Reading an antibody interface on a DUF4325 protein

The starting design is an antibody Fv, a paired heavy and light variable domain, set against a DUF4325 domain-containing protein from unclassified Elusimicrobiota. The target sequence may be just one domain of that protein.

Target: MTSSDGIKTQLKIKDLCGRSTVTRQDGKKVYRVIIKHWDKVDRIEVDFGNLTIASVSFLDEAVGQLALRYTRNEFASKIKLCRITHRDKRLLNDIITSRYRQRRKKNRI

Starting design: VH: EVQLVESGGGLVQPGGSLRLSCAASEFTFSDYAMSWVRQAPGKGLEWVSVIHDDGDTNYADSVKGRFTISRDSSKNTLYLQMNSLRAEDTAVYYCARGYPPTYLDYWGQGTLVTVSS VL: DIQMTQPPSPLFASVGDRVTITCRASQSIRKGLAWYQQKPGKAPKLLIYKASNLYSGVPSRFSGSGSETEFTLTISSLQPDDFATYYCQQVYDDVSTFGQGTKVEIK

A model of the two together, with the target as the first chain:
């Protein structure tokens, strides 16, 4: 494999969840699919197109929880967020930052 | 092509201060994590610090509290403020671009810092 | 901090040899490993990222393998341009570390 991006897969949230308005439970479904593919591909493109995000808990459940399981560098190298609004990206960044701090506290010796 | 040019190195006495600059061009500077890596004469590479695209920073224990990484995206310039310098800080200092996000794909030519009485 | 250990230098080899350089991490770094090549007086060059991905423009004789704690850089047929020092770097943790380097010298 000589590509800088390697093997990619696209996860279109609307197609996976079957609706435009997504909730906390939809977030858990997105998370499970991300985890299922994590070790099988080099890049996961998470596509937020044509969505209305009903609550911040969707962002946390779908993507934010990855920051508890993976390091900042692992997340950034694996996940590409596509077609996310500025508002939702800001909210997600805040969630991710909080989860990295939580993980660092848990791992301190 | 991506270019990184370090400057600000020189001779400084122990306890002194120095600020290194790294001028970046030919890429969208604000989209990348940027790092400093140093190499003492005849020695290996030592990671020093990173500043991420969101402004979060991390430091090697050997420099924490004495060095501050920062950047000015309006000037496409990365900085390393080095205070309380010690003889063991003597090294060539490289700036490097991270992608994705901290694999160092482009490096400058380095600038020499010598800390000596 | 995560310690990265490379074998003692130098490693002697001849043109045409298959050269294997190893790197061991003090704890699991999954696939968060890079390999760099450095020649005297020059900045390092990225060869391999994510343990096994070849960086753009790097000759295909270079390959990387491994995960968790044990990693290998392989040069399938050593060329004159490949005599250099090779460093591994873990980029798994927020605080990154390099191995001490392995110098490949002519036999």
């Amino acid at each position: 494999m000589t590509s800088s991006d390697g093997i990619k897969t696209q996860l279109k949230i609307k197609d996976l969840c079957g609706r435009s308005t997504v909730t906390r439970q939809d977030g858990k479904k997105v998370y499970r699919v991300i985890i299922k593919h994590w070790d099988k591909v080099d890049r996961i493109e998470v596509d937020f197109g044509n969505l209305t995000i009903a609550s911040v808990s969707f962002l946390d459940e779908a993507v934010g929880q990855l920051a508890l399981r993976y390091t900042r560098n692992e997340f950034a190298s694996k996940i590409k967020l596509c077609r996310i609004t500025h508002r939702d990206k800001r909210l997600l960044n805040d969630i991710i930052t909080s989860r990295y701090r939580q993980r660092r506290k848990k791992n301190r010796i | 092509e991506v270019q990184l040019v370090e400057s600000g190195g020189g001779l400084v006495q122990p306890g002194g201060s120095l600020r290194l600059s790294c001028a970046a061009s030919e890429f969208t500077f604000s989209d990348y994590a940027m790092s400093w890596v140093r190499q003492a004469p005849g020695k290996g590479l030592e990671w020093v610090s990173v500043i991420h695209d969101d402004g979060d920073t991390n430091y090697a224990d050997s420099v924490k509290g004495r060095f501050t990484i920062s950047r000015d995206s309006s000037k496409n310039t990365l900085y390393l403020q080095m205070n309380s310098l010690r003889a063991e800080d003597t090294a060539v200092y490289y700036c490097a671009r991270g992608y994705p996000p901290t694999y160092l794909d482009y490096w400058g030519q380095g600038t020499l810092v010598t800390v000596s009485s | 901090d995560i310690q990265m250990t490379q074998p003692p230098s130098p490693l002697f080899a001849s043109v045409g040899d298959r050269v294997t350089i190893t790197c061991r991490a003090s704890q699991s770094i999954r696939k968060g490993l890079a390999w760099y090549q450095q020649k005297p007086g020059k900045a390092p060059k990225l060869l391999i990222y994510k343990a096994s991905n070849l960086y753009s423009g790097v000759p295909s004789r270079f390959s990387g393998s491994g995960s968790e704690t044990e990693f290998t850089l392989t040069i399938s047929s050593l060329q004159p341009d490949d005599f250099a020092t090779y460093y591994c770097q873990q980029v798994y943790d927020d605080v990154s570390t390099f191995g001490q380097g392995t110098k490949v010298e002519i036999k």

All structures and binding effects here are predicted by computation, and none is measured. H: and L: mark the binder's heavy and light chains, and residues without a prefix are the target's. Numbering runs sequentially along each chain.

The Fv sits over a largely helical stretch from T71 to S77. In CDR-H2, H:H52 lies against R72, while H:D54 and H:D56 form salt bridges with it. CDR-H3 covers N73, A76 and S77. CDR-L3 hydrogen-bonds to T71 and N73 through its backbone. L:R30 pairs with E74 and L:D94 with R104, while L:Y49 and L:K50 reach the loops around S4 and D42. Each step is compared with the running best, initially this design.

Q: What does L:R30->K do in CDR-L1?

A: It ranks far worse. The arginine lies against E74 and forms a salt bridge with it, whereas the lysine variant cannot be placed on the target with confidence. Lysine keeps the charge, so arginine's longer reach or its flat guanidinium group may be what matters.

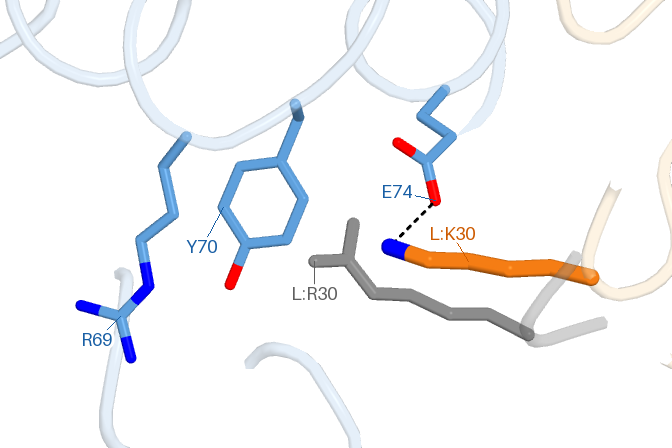
L:R30->K near R69, Y70 and E74, with the old side chain in gray, the new one in orange and target residues in blue. These views use one predicted model apiece and draw its polar contacts as dashes; the text follows the consensus of the predictions, so the two can differ.

Q: How does L:V91->R fare in CDR-L3?

A: Binding is predicted to weaken. Both residues hydrogen-bond to N73 through the backbone, and the arginine adds no contact. The contacts do not explain the decline, though a long, charged side chain may be awkward to house here.

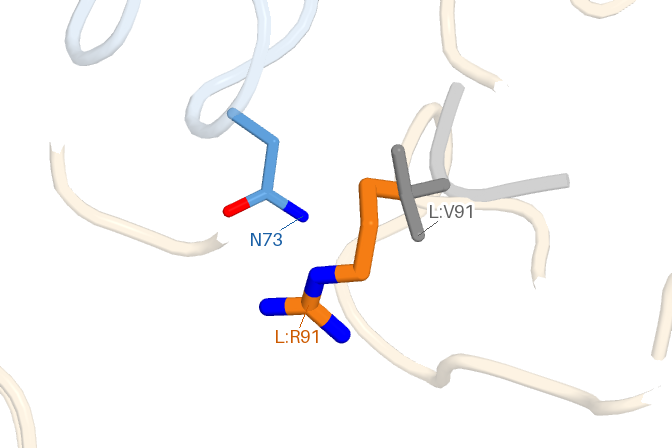
L:V91->R beside N73.

Q: What about H:P100->L in CDR-H3?

A: The design ranks about the same. Leucine rests against S77 as proline does, which suggests that either nonpolar side chain can cover this spot. The starting design remains the running best.

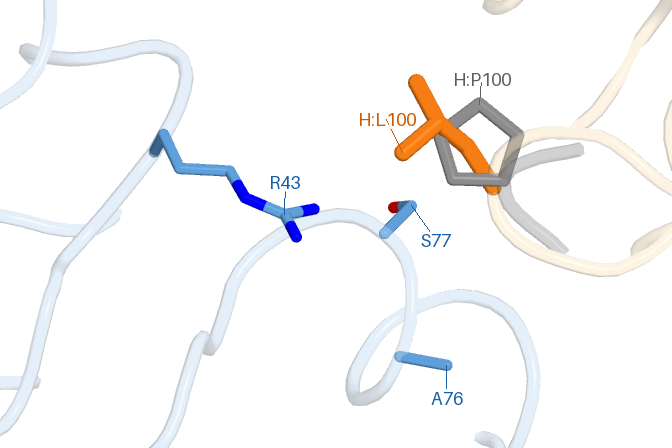
H:P100->L with R43, A76 and S77.

Q: What follows from L:R30->N?

A: Binding is predicted to weaken greatly. Asparagine is short and neutral, so it cannot reproduce the salt bridge to E74, and no reliable binding position emerges. Together with the lysine result, this suggests a need for arginine's combination of charge, length and shape.

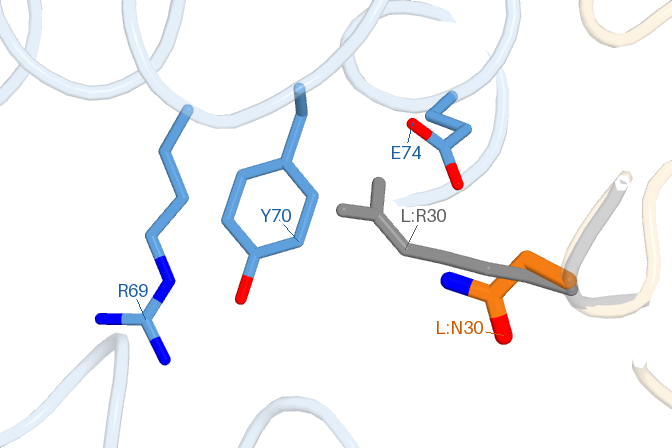
L:R30->N laid onto the earlier design's pose, near R69, Y70 and E74.

Q: How does the design respond to L:D94->W in CDR-L3?

A: It ranks far worse. The aspartate forms a salt bridge with R104, and with tryptophan the placement of the Fv becomes uncertain. Losing the negative charge beside an arginine is a plausible cause, but the added bulk could also contribute.

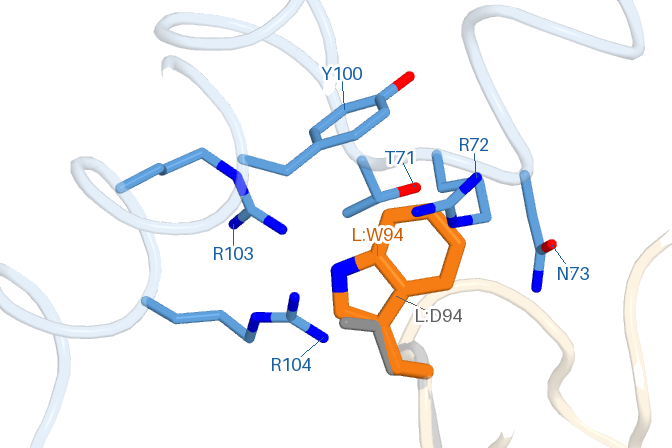
L:D94->W laid onto the earlier design's pose, with T71, R72, N73, Y100, R103 and R104.

Q: What does H:H52->W do in CDR-H2?

A: It is predicted to strengthen binding and becomes the running best. Histidine touches only R72, while tryptophan spans R72 and N73. Its broad ring probably covers more of the helix, and such rings sit well against arginine. Elsewhere, L:D94 settles against R104, and L:V91 loses its backbone bond to N73.

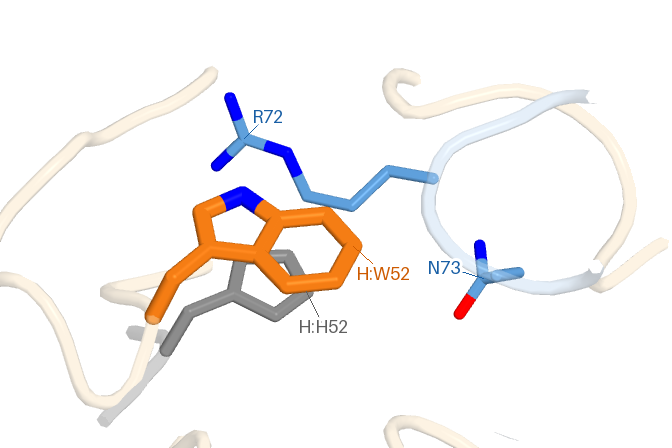
H:H52->W beside R72 and N73.

Q: What is the effect of H:T102->V in CDR-H3?

A: The ranking is essentially unchanged, and threonine stays. Valine has a similar shape but no hydroxyl, so it keeps touching N73 without the hydrogen bond. The pose shifts: H:W52 reaches A76, L:V91 regains its bond to N73, and H:P101 leaves N73. Either the threonine's bond contributes little or these adjustments make up for it.

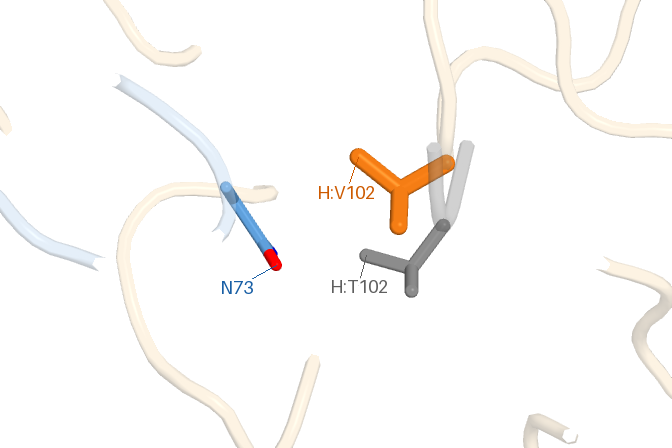
H:T102->V beside N73.

Q: Where does L:Y92->R, in CDR-L3, leave the design?

A: It ranks worse. Tyrosine lies across T71 and E74. Arginine keeps the backbone bond to T71 and the contact with E74, even adding a salt bridge there, but no longer rests on T71. L:D94 also moves toward R72 and fits less closely against R104. The new charge pair apparently does not repay the loss of the ring.

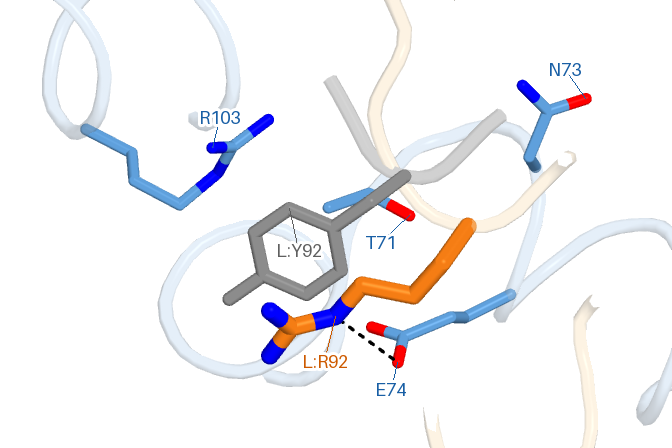
L:Y92->R with T71, N73, E74 and R103.

Q: What happens with L:K50->N in CDR-L2?

A: Predicted binding weakens. In the running best, the lysine hydrogen-bonds to S77, while asparagine makes no lasting contact, probably because it is too short. L:V91 recovers its bond to N73, but L:D94 again loses its close fit against R104.

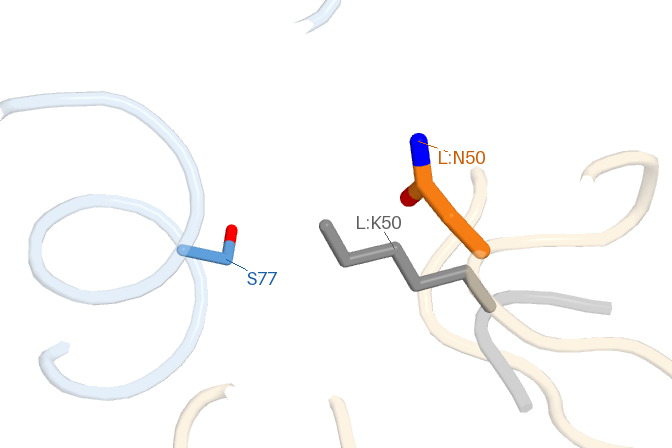
L:K50->N near S77.

Q: How does H:N58->H fare in CDR-H2?

A: It ranks better and is carried forward alongside H:W52. Asparagine only grazes R104, and histidine has no consistent target contact, so local contacts do not explain the gain.

The effect may be indirect, since the pose shifts. H:W52 extends to A76, H:Y99 hydrogen-bonds to D5, and L:K50 bonds to the backbone of D42. Meanwhile H:D56, H:P101 and L:D94 lose close packing with R72, N73 and R104, respectively. No one of these movements can be credited alone.

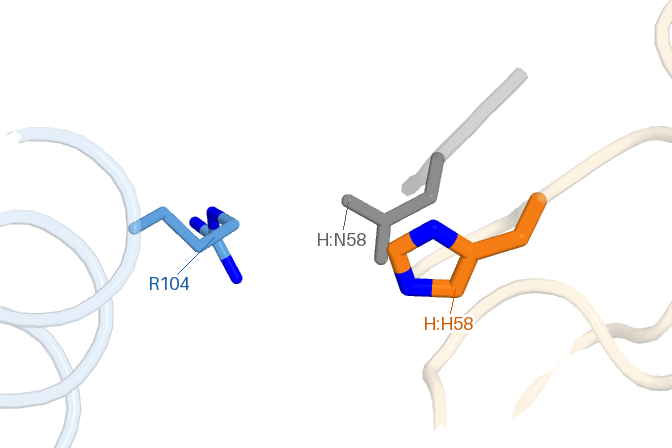
H:N58->H near R104.

Q: What does L:Y49->F do in the light-chain framework?

A: Predicted binding holds about level, and tyrosine is kept. Removing the hydroxyl removes the hydrogen bonds to the backbone of S4 and D5, but the ring still leans on S4. H:P100 also loses touch with S77. In this setting, the hydroxyl seems dispensable.

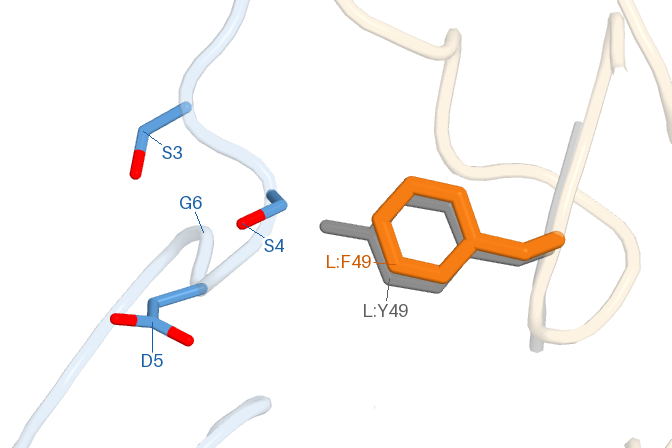
L:Y49->F beside S3, S4, D5 and G6.

Q: And L:Y92->N?

A: This change ranks far worse. The tyrosine covers T71 and E74 and bonds to T71 through its backbone, while the asparagine variant finds no dependable pose. Both replacements at this position lack the aromatic ring, and the smaller one fares worse, suggesting that covering this surface matters.

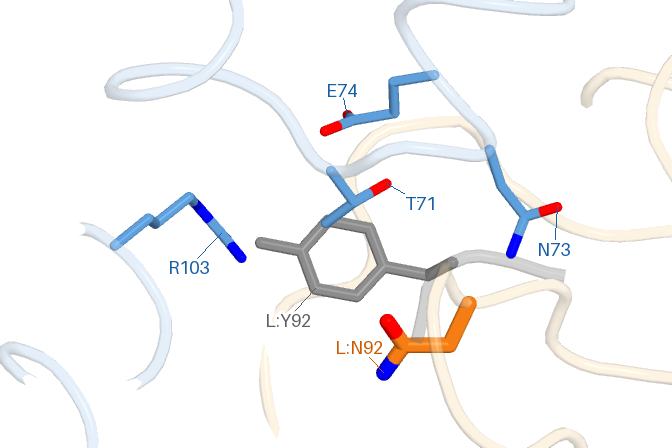
L:Y92->N laid onto the earlier design's pose, with T71, N73, E74 and R103.

Q: What comes of L:N53->W in CDR-L2?

A: Binding is predicted to strengthen, and L:W53 joins H:W52 and H:H58 in the running best. Asparagine offers a hydrogen bond to D42. Tryptophan gives that up and lies across G6, I7, V41 and D42, a partly nonpolar loop surface that plausibly suits a large ring. Its neighbors also engage D42: L:Y49 now touches and hydrogen-bonds to it, and L:K50 forms a salt bridge with it.

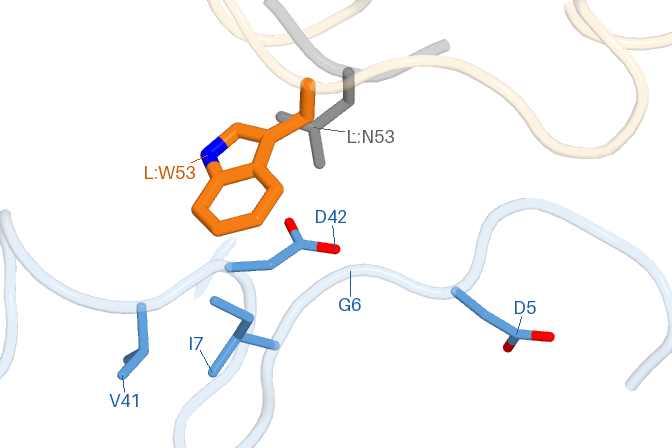
L:N53->W with D5, G6, I7, V41 and D42.

Q: What does L:Y49->T do in this setting?

A: It ranks worse and is not kept. Tyrosine now rests on S4 and D42 and hydrogen-bonds to D42, whereas threonine keeps no stable contact. L:Y55 loses S4 and H:P100 loses S77. L:K50 settles against D42 and moves away from the like-charged K78, but this apparently does not compensate. Since phenylalanine is tolerated in the earlier design, the ring's size and reach seem more important than merely having a hydroxyl.

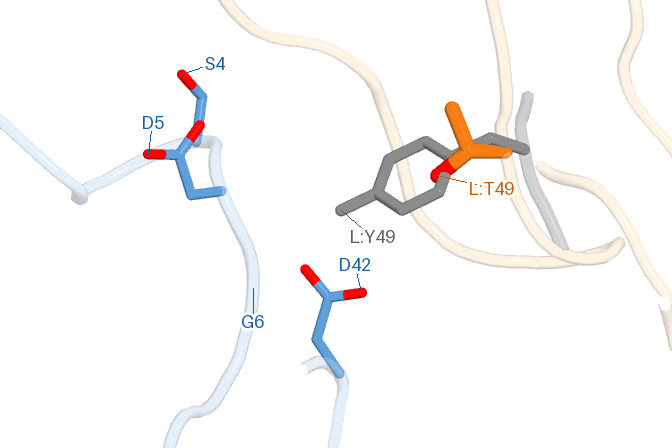
L:Y49->T near S4, D5, G6 and D42.

Q: How does H:W52->Y compare?

A: It is predicted to weaken binding greatly. Tryptophan spans R72, N73 and A76, but tyrosine touches only R72. The pose shifts, with H:D54 meeting T97 and H:P101 moving onto R72, while the CDR-H3 prolines lose their contacts with A76 and S77. Histidine and tyrosine both reach only R72, so tryptophan's larger double ring probably helps seat the heavy chain along the helix.

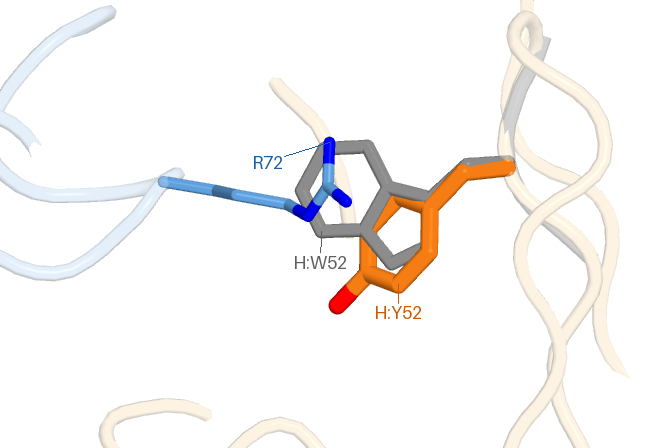
H:W52->Y beside R72, with the old binder laid onto the new pose.

The best design overall combines H:H52->W, H:N58->H and L:N53->W. It ranks far better than the start, and its interface is predicted with confidence.

Final design: VH: EVQLVESGGGLVQPGGSLRLSCAASEFTFSDYAMSWVRQAPGKGLEWVSVIWDDGDTHYADSVKGRFTISRDSSKNTLYLQMNSLRAEDTAVYYCARGYPPTYLDYWGQGTLVTVSS VL: DIQMTQPPSPLFASVGDRVTITCRASQSIRKGLAWYQQKPGKAPKLLIYKASWLYSGVPSRFSGSGSETEFTLTISSLQPDDFATYYCQQVYDDVSTFGQGTKVEIK

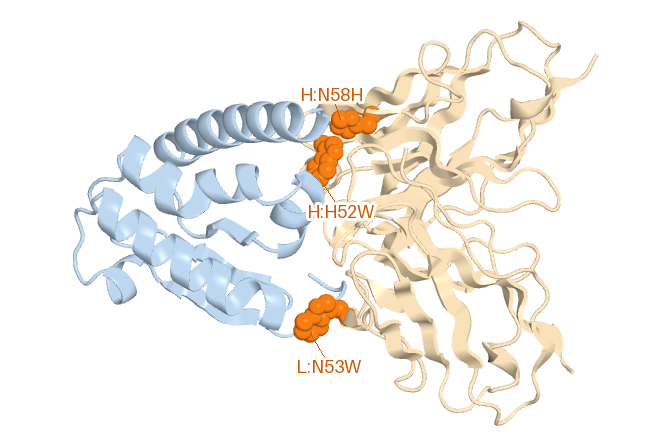
The whole final complex, with the target in pale blue, the binder in pale orange and the side chains that differ from the start as orange spheres.

So what does this target want from a binder? The predictions favor broad aromatic side chains on its helical face and neighboring loops: tryptophan at H:52 over R72, N73 and A76, tryptophan at L:53 over G6, I7, V41 and D42, tyrosine at L:92 over T71 and E74, and a ring at L:49 against S4.

Around these, they favor arginine at L:30 for E74, aspartate at L:94 for R104, and a long lysine at L:50 for S77 and D42. H:D54 and H:D56 keep their salt bridges to R72 in the final design, though neither is tested by substitution. Histidine is preferred over asparagine at H:58, perhaps through an effect on the pose, while H:100 tolerates leucine and H:102 valine.

The predictions argue against shrinking the key rings, shortening L:K50, putting tryptophan at L:94, or introducing arginine at L:91 or L:92. Even swaps that look conservative, lysine for L:R30 or tyrosine for H:W52, carry a large predicted cost, so a side chain here seems to need the shape of its site as well as the matching chemistry.